A nanobody against a DUF6294 domain-containing protein

The target is a DUF6294 domain-containing protein from Arachidicoccus sp. BS20.

Target sequence: MPHKSFAFQEIRKGDCTIFSGATFTLYANGAINWRCNIKSSDSGDEWDGYIICYNANNVELWREHFHFDIHDGNVIKRWDETRKPDTKKAHSFNEANRIVFTCNC

Starting nanobody, numbered sequentially along the chain: QVQLVESGGGLVQAGGSLRLSCAASGFLGNVTRMAWYRQAPGKEREWVAAINVPRGSTRYADSVKGRFTISRDNAKNTVYLQMNSLKPEDTAVYYCNVKERISDSPNKKYWGQGTQVTVSA

In silico complex, binder last:
């Protein structure tokens, strides 16, 4: 199945670290996968925010809410999440150009 | 000035209940997280429970899940810890912890003075 993959360097937001080697994959049918290793320096933290997709002209095509309960402080956790096919994301697949994160952590 | 005032600690028999309170005031920015930690003699301080202020979501350490409930008064920055089915191993000094976000600054973290909880067999 046709897909677009985006790789990421280390992302630090507040107390949270998403380690280098994280990937986001968009499939032509609008399914998506997000995969990373993550930690927080505080126990009881969560990653909460959006993954936002833009076209080449920086127009937002869609955004998806993502949440992960990190729970244990200073413990590296694996976050691997797939979302079902989606017609809106499938419709914009050819235009999809850039992935941006927002986060409260 | 930021102030955290903890209350509700005391001596209780095993199986009993206590309700801790932490009244927080003096913040310039937004409170983003309120939490309880505890430290027993000779042990490292450990996280007990947290509440995310914008979302209202709650999280608990495995050792207290199902027995303790964290809650917040939305009208004021006061966080509570309802402790039920208390065990001698819950004996500790309990600390309130608050995170504040001021504009573009990193999160500021504040600690209370602690309140003693003693659970007798």
């Amino acid at each position: 199945m046709p897909h677009k993959s985006f790789a990421f360097q280390e992302i630090r937001k507040g107390d949270c670290t998403i380690f280098s080697g994280a990937t986001f994959t968009l499939y032509a049918n609008g399914a998506i996968n997000w995969r990373c290793n993550i930690k927080s320096s505080d126990s009881g933290d969560e990653w909460d925010g959006y993954i936002i997709c833009y076209n080449a002209n920086n127009v937002e095509l869609w955004r998806e809410h993502f949440h992960f309960d990190i729970h244990d402080g200073n413990v590296i956790k694996r976050w691997d999440e797939t979302r079902k096919p989606d017609t809106k994301k499938a419709h914009s697949f050819n235009e999809a150009n850039r992935i941006v994160f927002t986060c409260n952590c | 000035q930021v102030q955290l005032v903890e209350s509700g600690g005391g001596l209780v028999q095993a199986g009993g209940s206590l309700r801790l309170s932490c009244a927080a005031s003096g913040f310039l920015g937004n409170v983003t997280r309120m939490a309880w930690y505890r430290q027993a003699p000779g042990k490292e301080r450990e996280w007990v429970a947290a509440i995310n202020v914008p979302r209202g979501s709650t999280r608990y350490a495995d050792s207290v899940k199902g027995r303790f409930t964290i809650s917040r008064d939305n009208a004021k920055n006061t966080v509570y810890l309802q402790m039920n089915s208390l065990k001698p191993e819950d004996t500790a000094v309990y600390y309130c912890n608050v995170k504040e976000r001021i504009s573009d600054s990193p999160n500021k973290k504040y600690w209370g003075q602690g309140t003693q909880v003693t659970v007798s067999a």

All structures and binding outcomes here are computed predictions, not measurements.

The first variant combines R33K, N52L and K109M. In CDR1 of the binder, Arg33 forms a salt bridge with target Asp45 and a hydrogen bond to the Ser43 backbone. Asn52, in CDR2, hydrogen-bonds to target Glu46, while Lys109, in CDR3, pairs with target Asp15 and Asp42. Together, these changes decrease the predicted affinity, and no reliable binding pose emerges. Leucine and methionine cannot replace polar contacts to carboxylates, a plausible cause, although the three effects cannot be separated.

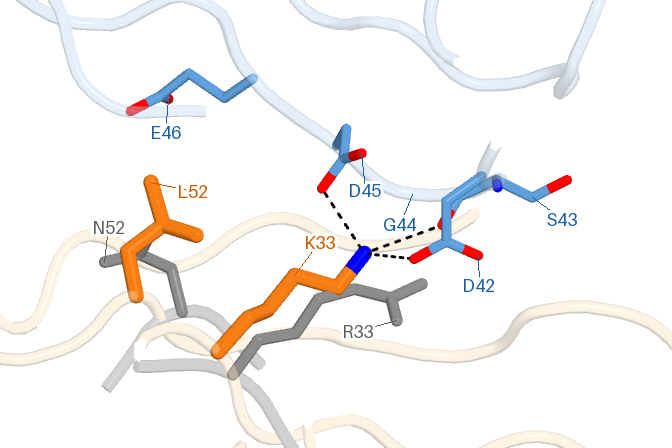
R33K and N52L near target Asp42 to Glu46, with old side chains in gray, new ones in orange and target residues in blue. Each close-up shows one of several predicted models, with close polar atoms joined by dashes; the description keeps to bonds found in a majority of the models.

K99M changes a CDR3 lysine that forms salt bridges with target Asp15, Asp42 and Asp45. This variant is predicted to bind more weakly than the starting design, and its placement is uncertain. Methionine has roughly the reach of lysine without the charge, so the acidic cluster probably needs a cation here.

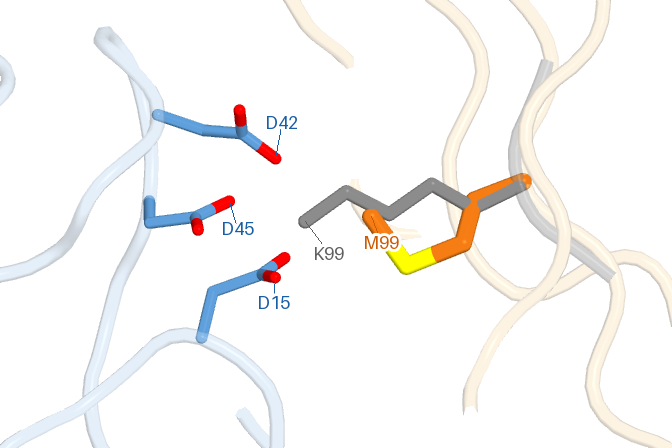
K99M laid onto the earlier design's pose, with target Asp15, Asp42 and Asp45.

A50D and S57D both lie in CDR2, where Ala50 grazes target Gly44 and Ser57 hydrogen-bonds to target Glu46. In the modelled complex the pair is affinity-reducing, leaving no well-defined pose. Either new carboxylate could be repelled by this already acidic stretch of the target.

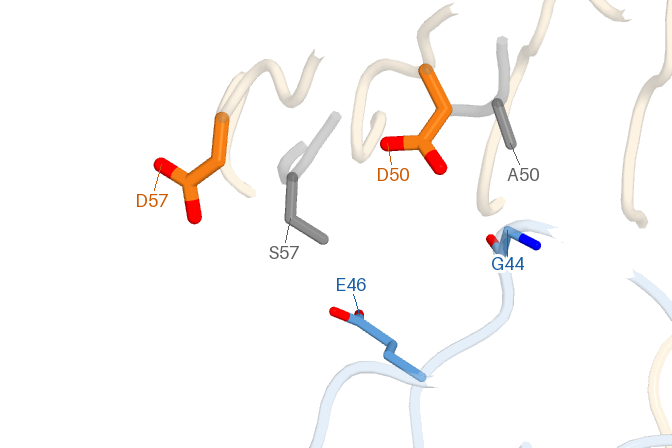
A50D and S57D with target Gly44 and Glu46.

T32N alters a CDR1 threonine that has no steady contact with the target. Introduced into the starting design, it is a predicted improvement for binding. Asn32 hydrogen-bonds to target Asn104, and binder Pro54 now packs against the same residue. The amide probably reaches a partner that the shorter threonine cannot. This variant becomes the current lead.

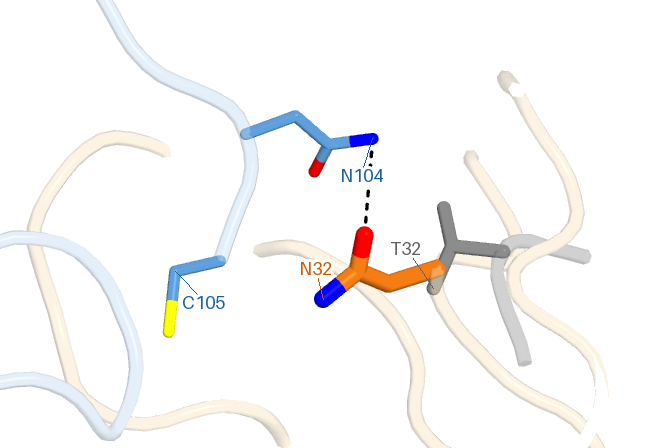
T32N with target Asn104 and Cys105.

R59S replaces a CDR2 arginine that, in the current lead, forms salt bridges with target Glu46 and Asp69 and a hydrogen bond to His67. With serine in place, computed binding is weaker, and the complex cannot be modelled with confidence. Serine presumably lacks both the length and the charge to span these partners.

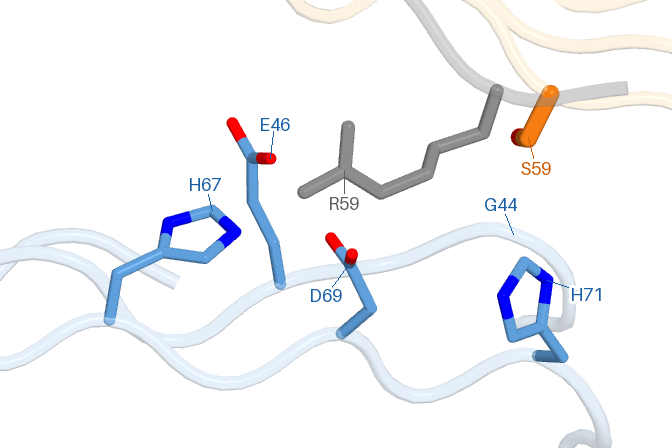
R59S with target Glu46, His67, Asp69 and their neighbors.

N52Y changes the binder asparagine that packs against and hydrogen-bonds to target Glu46. This mutation sharply decreases the predicted affinity and yields no dependable pose. The aromatic ring may be too bulky for a site that suits a compact amide.

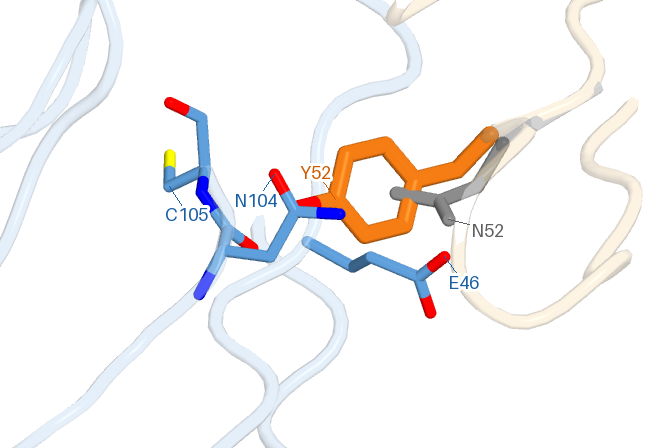
N52Y laid onto the earlier design's pose, with target Glu46, Asn104 and Cys105.

S105T and P106V lie in CDR3, where Ser105 brushes target Gly14 and Pro106 brushes Gly14 and Asp15. All told, this variant is expected to bind more strongly. Thr105 packs against target Arg12, while Val106 remains marginal. Elsewhere, binder Asp104 packs against target Lys13, Asn52 gains a hydrogen bond to target Asn104, and Arg101 trades its bond to that asparagine for one to the target's Cys105 backbone. The added methyl group or the removal of proline may help the loop settle. Both mutations join T32N in the current lead.

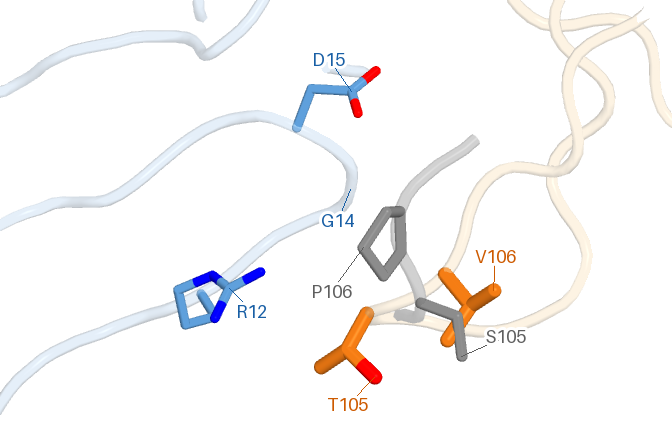
S105T and P106V with target Arg12, Gly14 and Asp15.

D104A shortens the binder's CDR3 aspartate, which packs and forms a salt bridge with target Lys13 and shares a backbone hydrogen bond with Gly14. The change is predicted to reduce affinity. The backbone bond survives, but the Lys13 contacts disappear, as does the bond from binder Asn52 to target Asn104. A negative charge seems useful at this position, where it faces a basic residue.

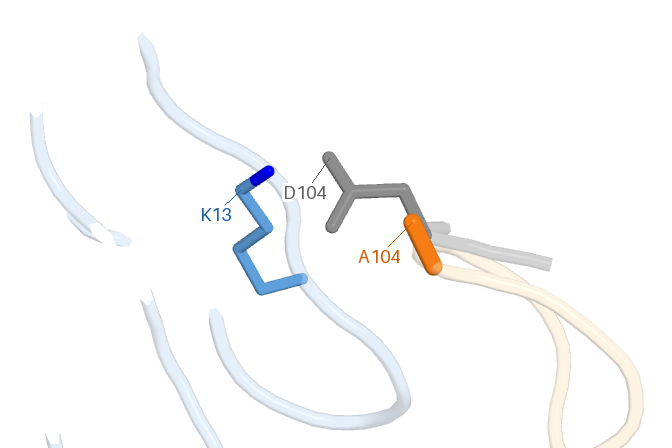
D104A with target Lys13.

The next variant carries N32V, P54K and T105D. Binder Asn32 and Pro54 both contact target Asn104, and Thr105 rests against target Arg12. The combination is a setback for predicted binding. Val32 makes no steady contact, Lys54 only skims target Asn104, and Asn52 loses its bond to it. Asp105 forms a salt bridge with target Lys13, but binder Asp104 stops packing there. Even with a further salt bridge from binder Arg55 to target Glu46, the new ion pairs apparently do not repay the lost contacts.

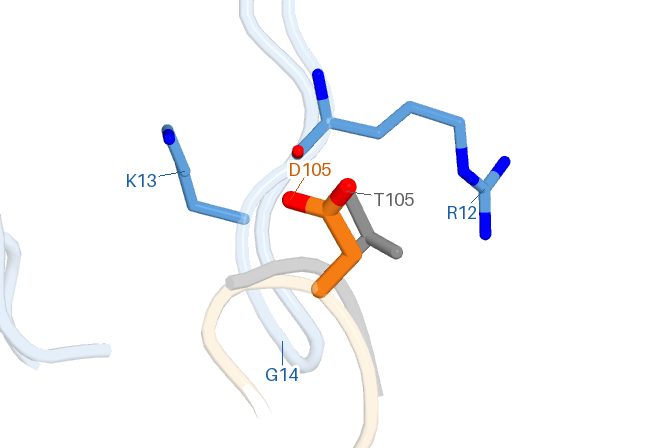
T105D with target Arg12, Lys13 and Gly14.

P54L, on its own, replaces the CDR2 proline that packs against target Asn104. With leucine in place, modelled binding is about the same as for the current lead, which is retained. Leu54 makes only slight contact, while binder Asn32 picks up packing against target Asn104. Hydrogen bonds from binder Asn52 to that residue and from Arg59 to target His67 are lost, suggesting that neither these bonds nor the proline is essential.

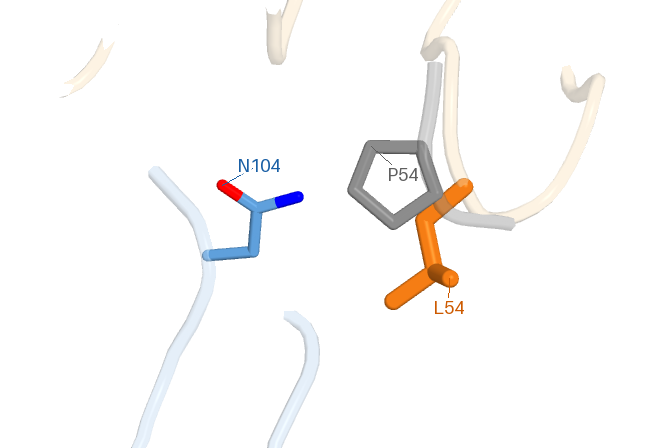
P54L with target Asn104.

R33Y and R101G replace two binder arginines, the first engaging target Ser43 and Asp45, the second the Cys105 backbone. Together they greatly decrease the predicted affinity, and no convincing pose is found. Losing two cations beside an acidic surface is a likely cause, though tyrosine's bulk or glycine's flexibility could contribute.

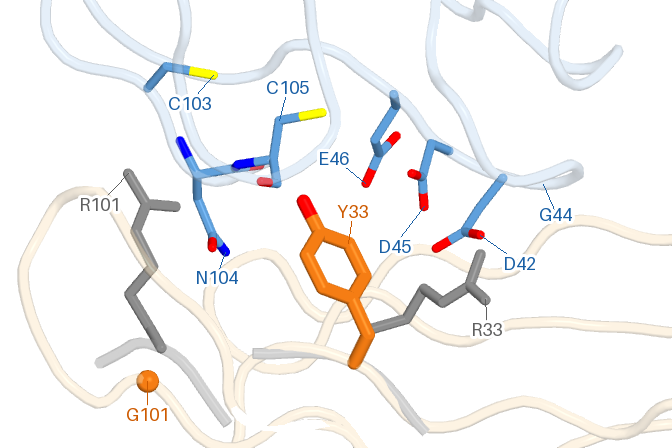
R33Y and R101G laid onto the earlier design's pose, with target Asp42, Asp45, Cys105 and nearby residues.

N32T, R33Q and K99R are tested together. Binder Asn32 bonds to target Asn104, Arg33 to Ser43 and Asp45, and Lys99 to Asp15, Asp42 and Asp45. All told, the variant is predicted to bind far more weakly, with an unresolved pose. It undoes the earlier gain at position 32 and neutralizes position 33. Position 99 stays positive, making it the least obvious suspect.

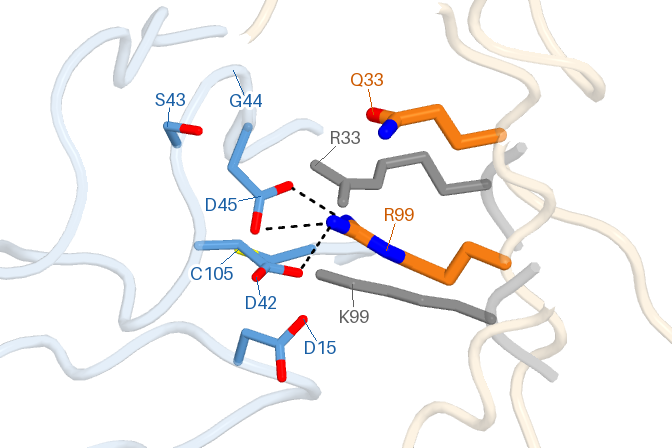
K99R and R33Q with target Asp15, Asp42, Asp45 and nearby residues.

N107K and K109Y affect CDR3, where Asn107 hydrogen-bonds to target Asp15 and Lys109 pairs with Asp15 and Asp42. The pair is strongly affinity-reducing in the prediction, which offers no trustworthy pose. Net charge is unchanged, so the exact placement of the cation, or the fit of the larger side chains, probably matters.

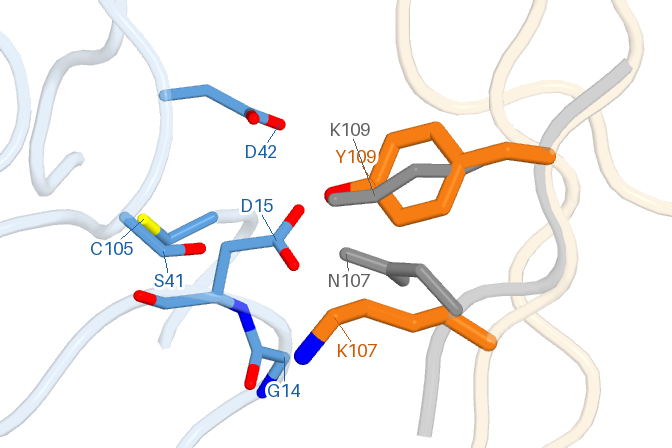
K109Y and N107K laid onto the earlier design's pose, with target Asp15, Asp42 and nearby residues.

R33N, R59K and D104W change three salt-bridging binder residues. Arg33 pairs with target Asp45, Arg59 with Glu46 and Asp69, and Asp104 with Lys13. They are a major setback for computed binding, and the nanobody has no clear placement. Two charges vanish, and lysine offers fewer hydrogen-bond donors than arginine, but no single mutation can be blamed.

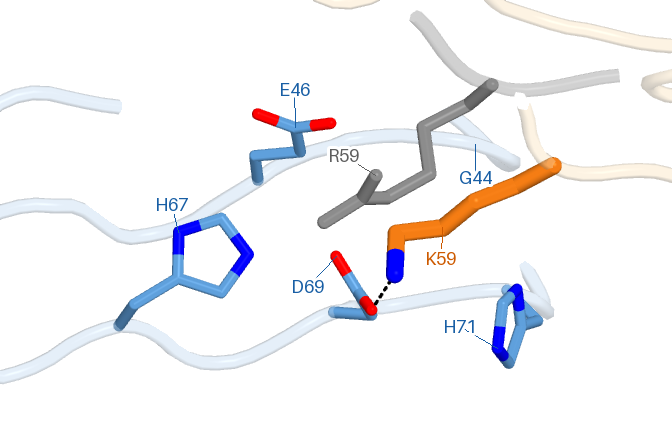
R59K with target Glu46, His67, Asp69 and their neighbors.

P54T and R55H are neighbors in CDR2. Pro54 lies against target Asn104, while Arg55 packs on target Asp48 and His67 and forms a salt bridge with Asp48. With both mutations in place, predicted binding is weaker than for the current lead. Thr54 hydrogen-bonds to target Asn104 and His55 to Asp48, but the salt bridges from binder positions 55 and 33 are gone, along with the bond from Asn52 to target Asn104. A mostly neutral histidine is probably a poor substitute for arginine beside a carboxylate.

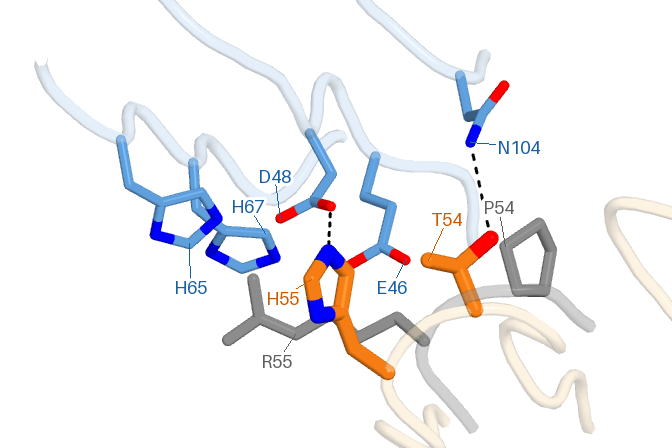
R55H and P54T with target Glu46, Asp48, His65, His67 and Asn104.

Another variant combines R33K, P54S and K99R. Binder Arg33 contacts target Ser43 and Asp45, Pro54 touches target Asn104, and Lys99 pairs with Asp15, Asp42 and Asp45. These changes increase the predicted affinity. Lys33 pairs with target Asp42 and hydrogen-bonds to the Ser43 and Gly44 backbone, Arg99 keeps all three salt bridges, and Ser54 makes no steady contact. Binder Ala50 now packs on target Gly44 and Arg59 on His71, and Arg55 adds a salt bridge to Glu46. The bonds from binder Asn52 to target Asn104 and from Arg59 to His67 are lost.

Exchanging the two cations may improve the fit while preserving charge, though no mutation is isolated. R33K and K99R each appeared earlier in a variant predicted to bind more weakly, so those results may reflect the accompanying mutations. All three changes are kept.

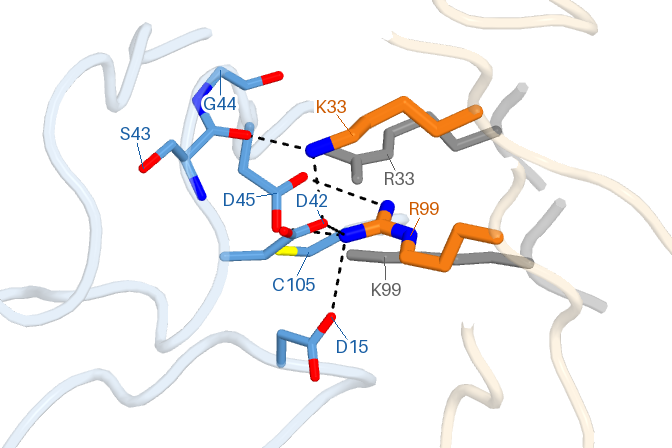
K99R and R33K with target Asp15, Asp42 to Asp45 and Cys105.

The best design overall carries T32N, R33K, P54S, K99R, S105T and P106V. It is predicted to bind far better than the starting nanobody, with moderate confidence in the modelled interface.

Final sequence: QVQLVESGGGLVQAGGSLRLSCAASGFLGNVNKMAWYRQAPGKEREWVAAINVSRGSTRYADSVKGRFTISRDNAKNTVYLQMNSLKPEDTAVYYCNVRERISDTVNKKYWGQGTQVTVSA

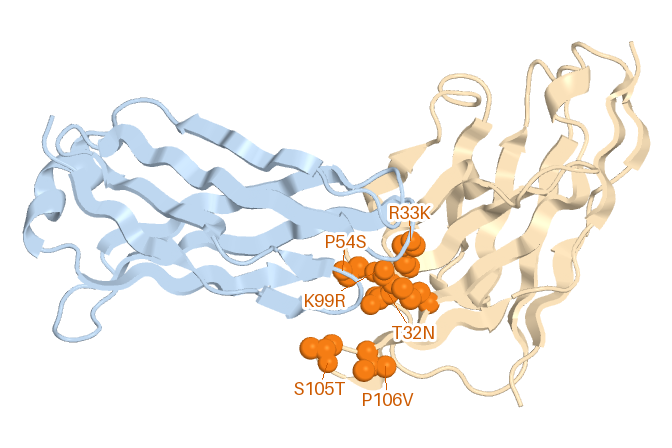
The final complex, with the target in pale blue, the binder in pale orange and side chains that differ from the start as orange spheres.

Against this target, the predictions favor well-placed positive charges. Binder positions 33, 99 and 109 serve the cluster of target Asp15, Asp42 and Asp45, best as lysine, arginine and lysine among the combinations tried. Arginines at 55 and 59 serve target Glu46 and Asp48, with Arg59 also lying against Asp69 and His71. Compact polar side chains suit binder positions 52 and 57, beside target Glu46, and 107, beside Asp15. In the framework, Trp47 packs against target Ser43, Gly44 and His71, and Tyr37 bonds to Asp42, though neither was varied.

At the target's basic edge, the predictions favor binder Asp104 opposite Lys13, with Thr105 against Arg12 and Val106 alongside. Asparagine is preferred at binder position 32, although its bond to target Asn104 is not among the final contacts, and position 54 appears tolerant. The changes to avoid, on these predictions, are neutralizing the interface cations, adding acids near target Gly44 and Glu46, putting a bulky ring at position 52, and removing the acid that faces Lys13.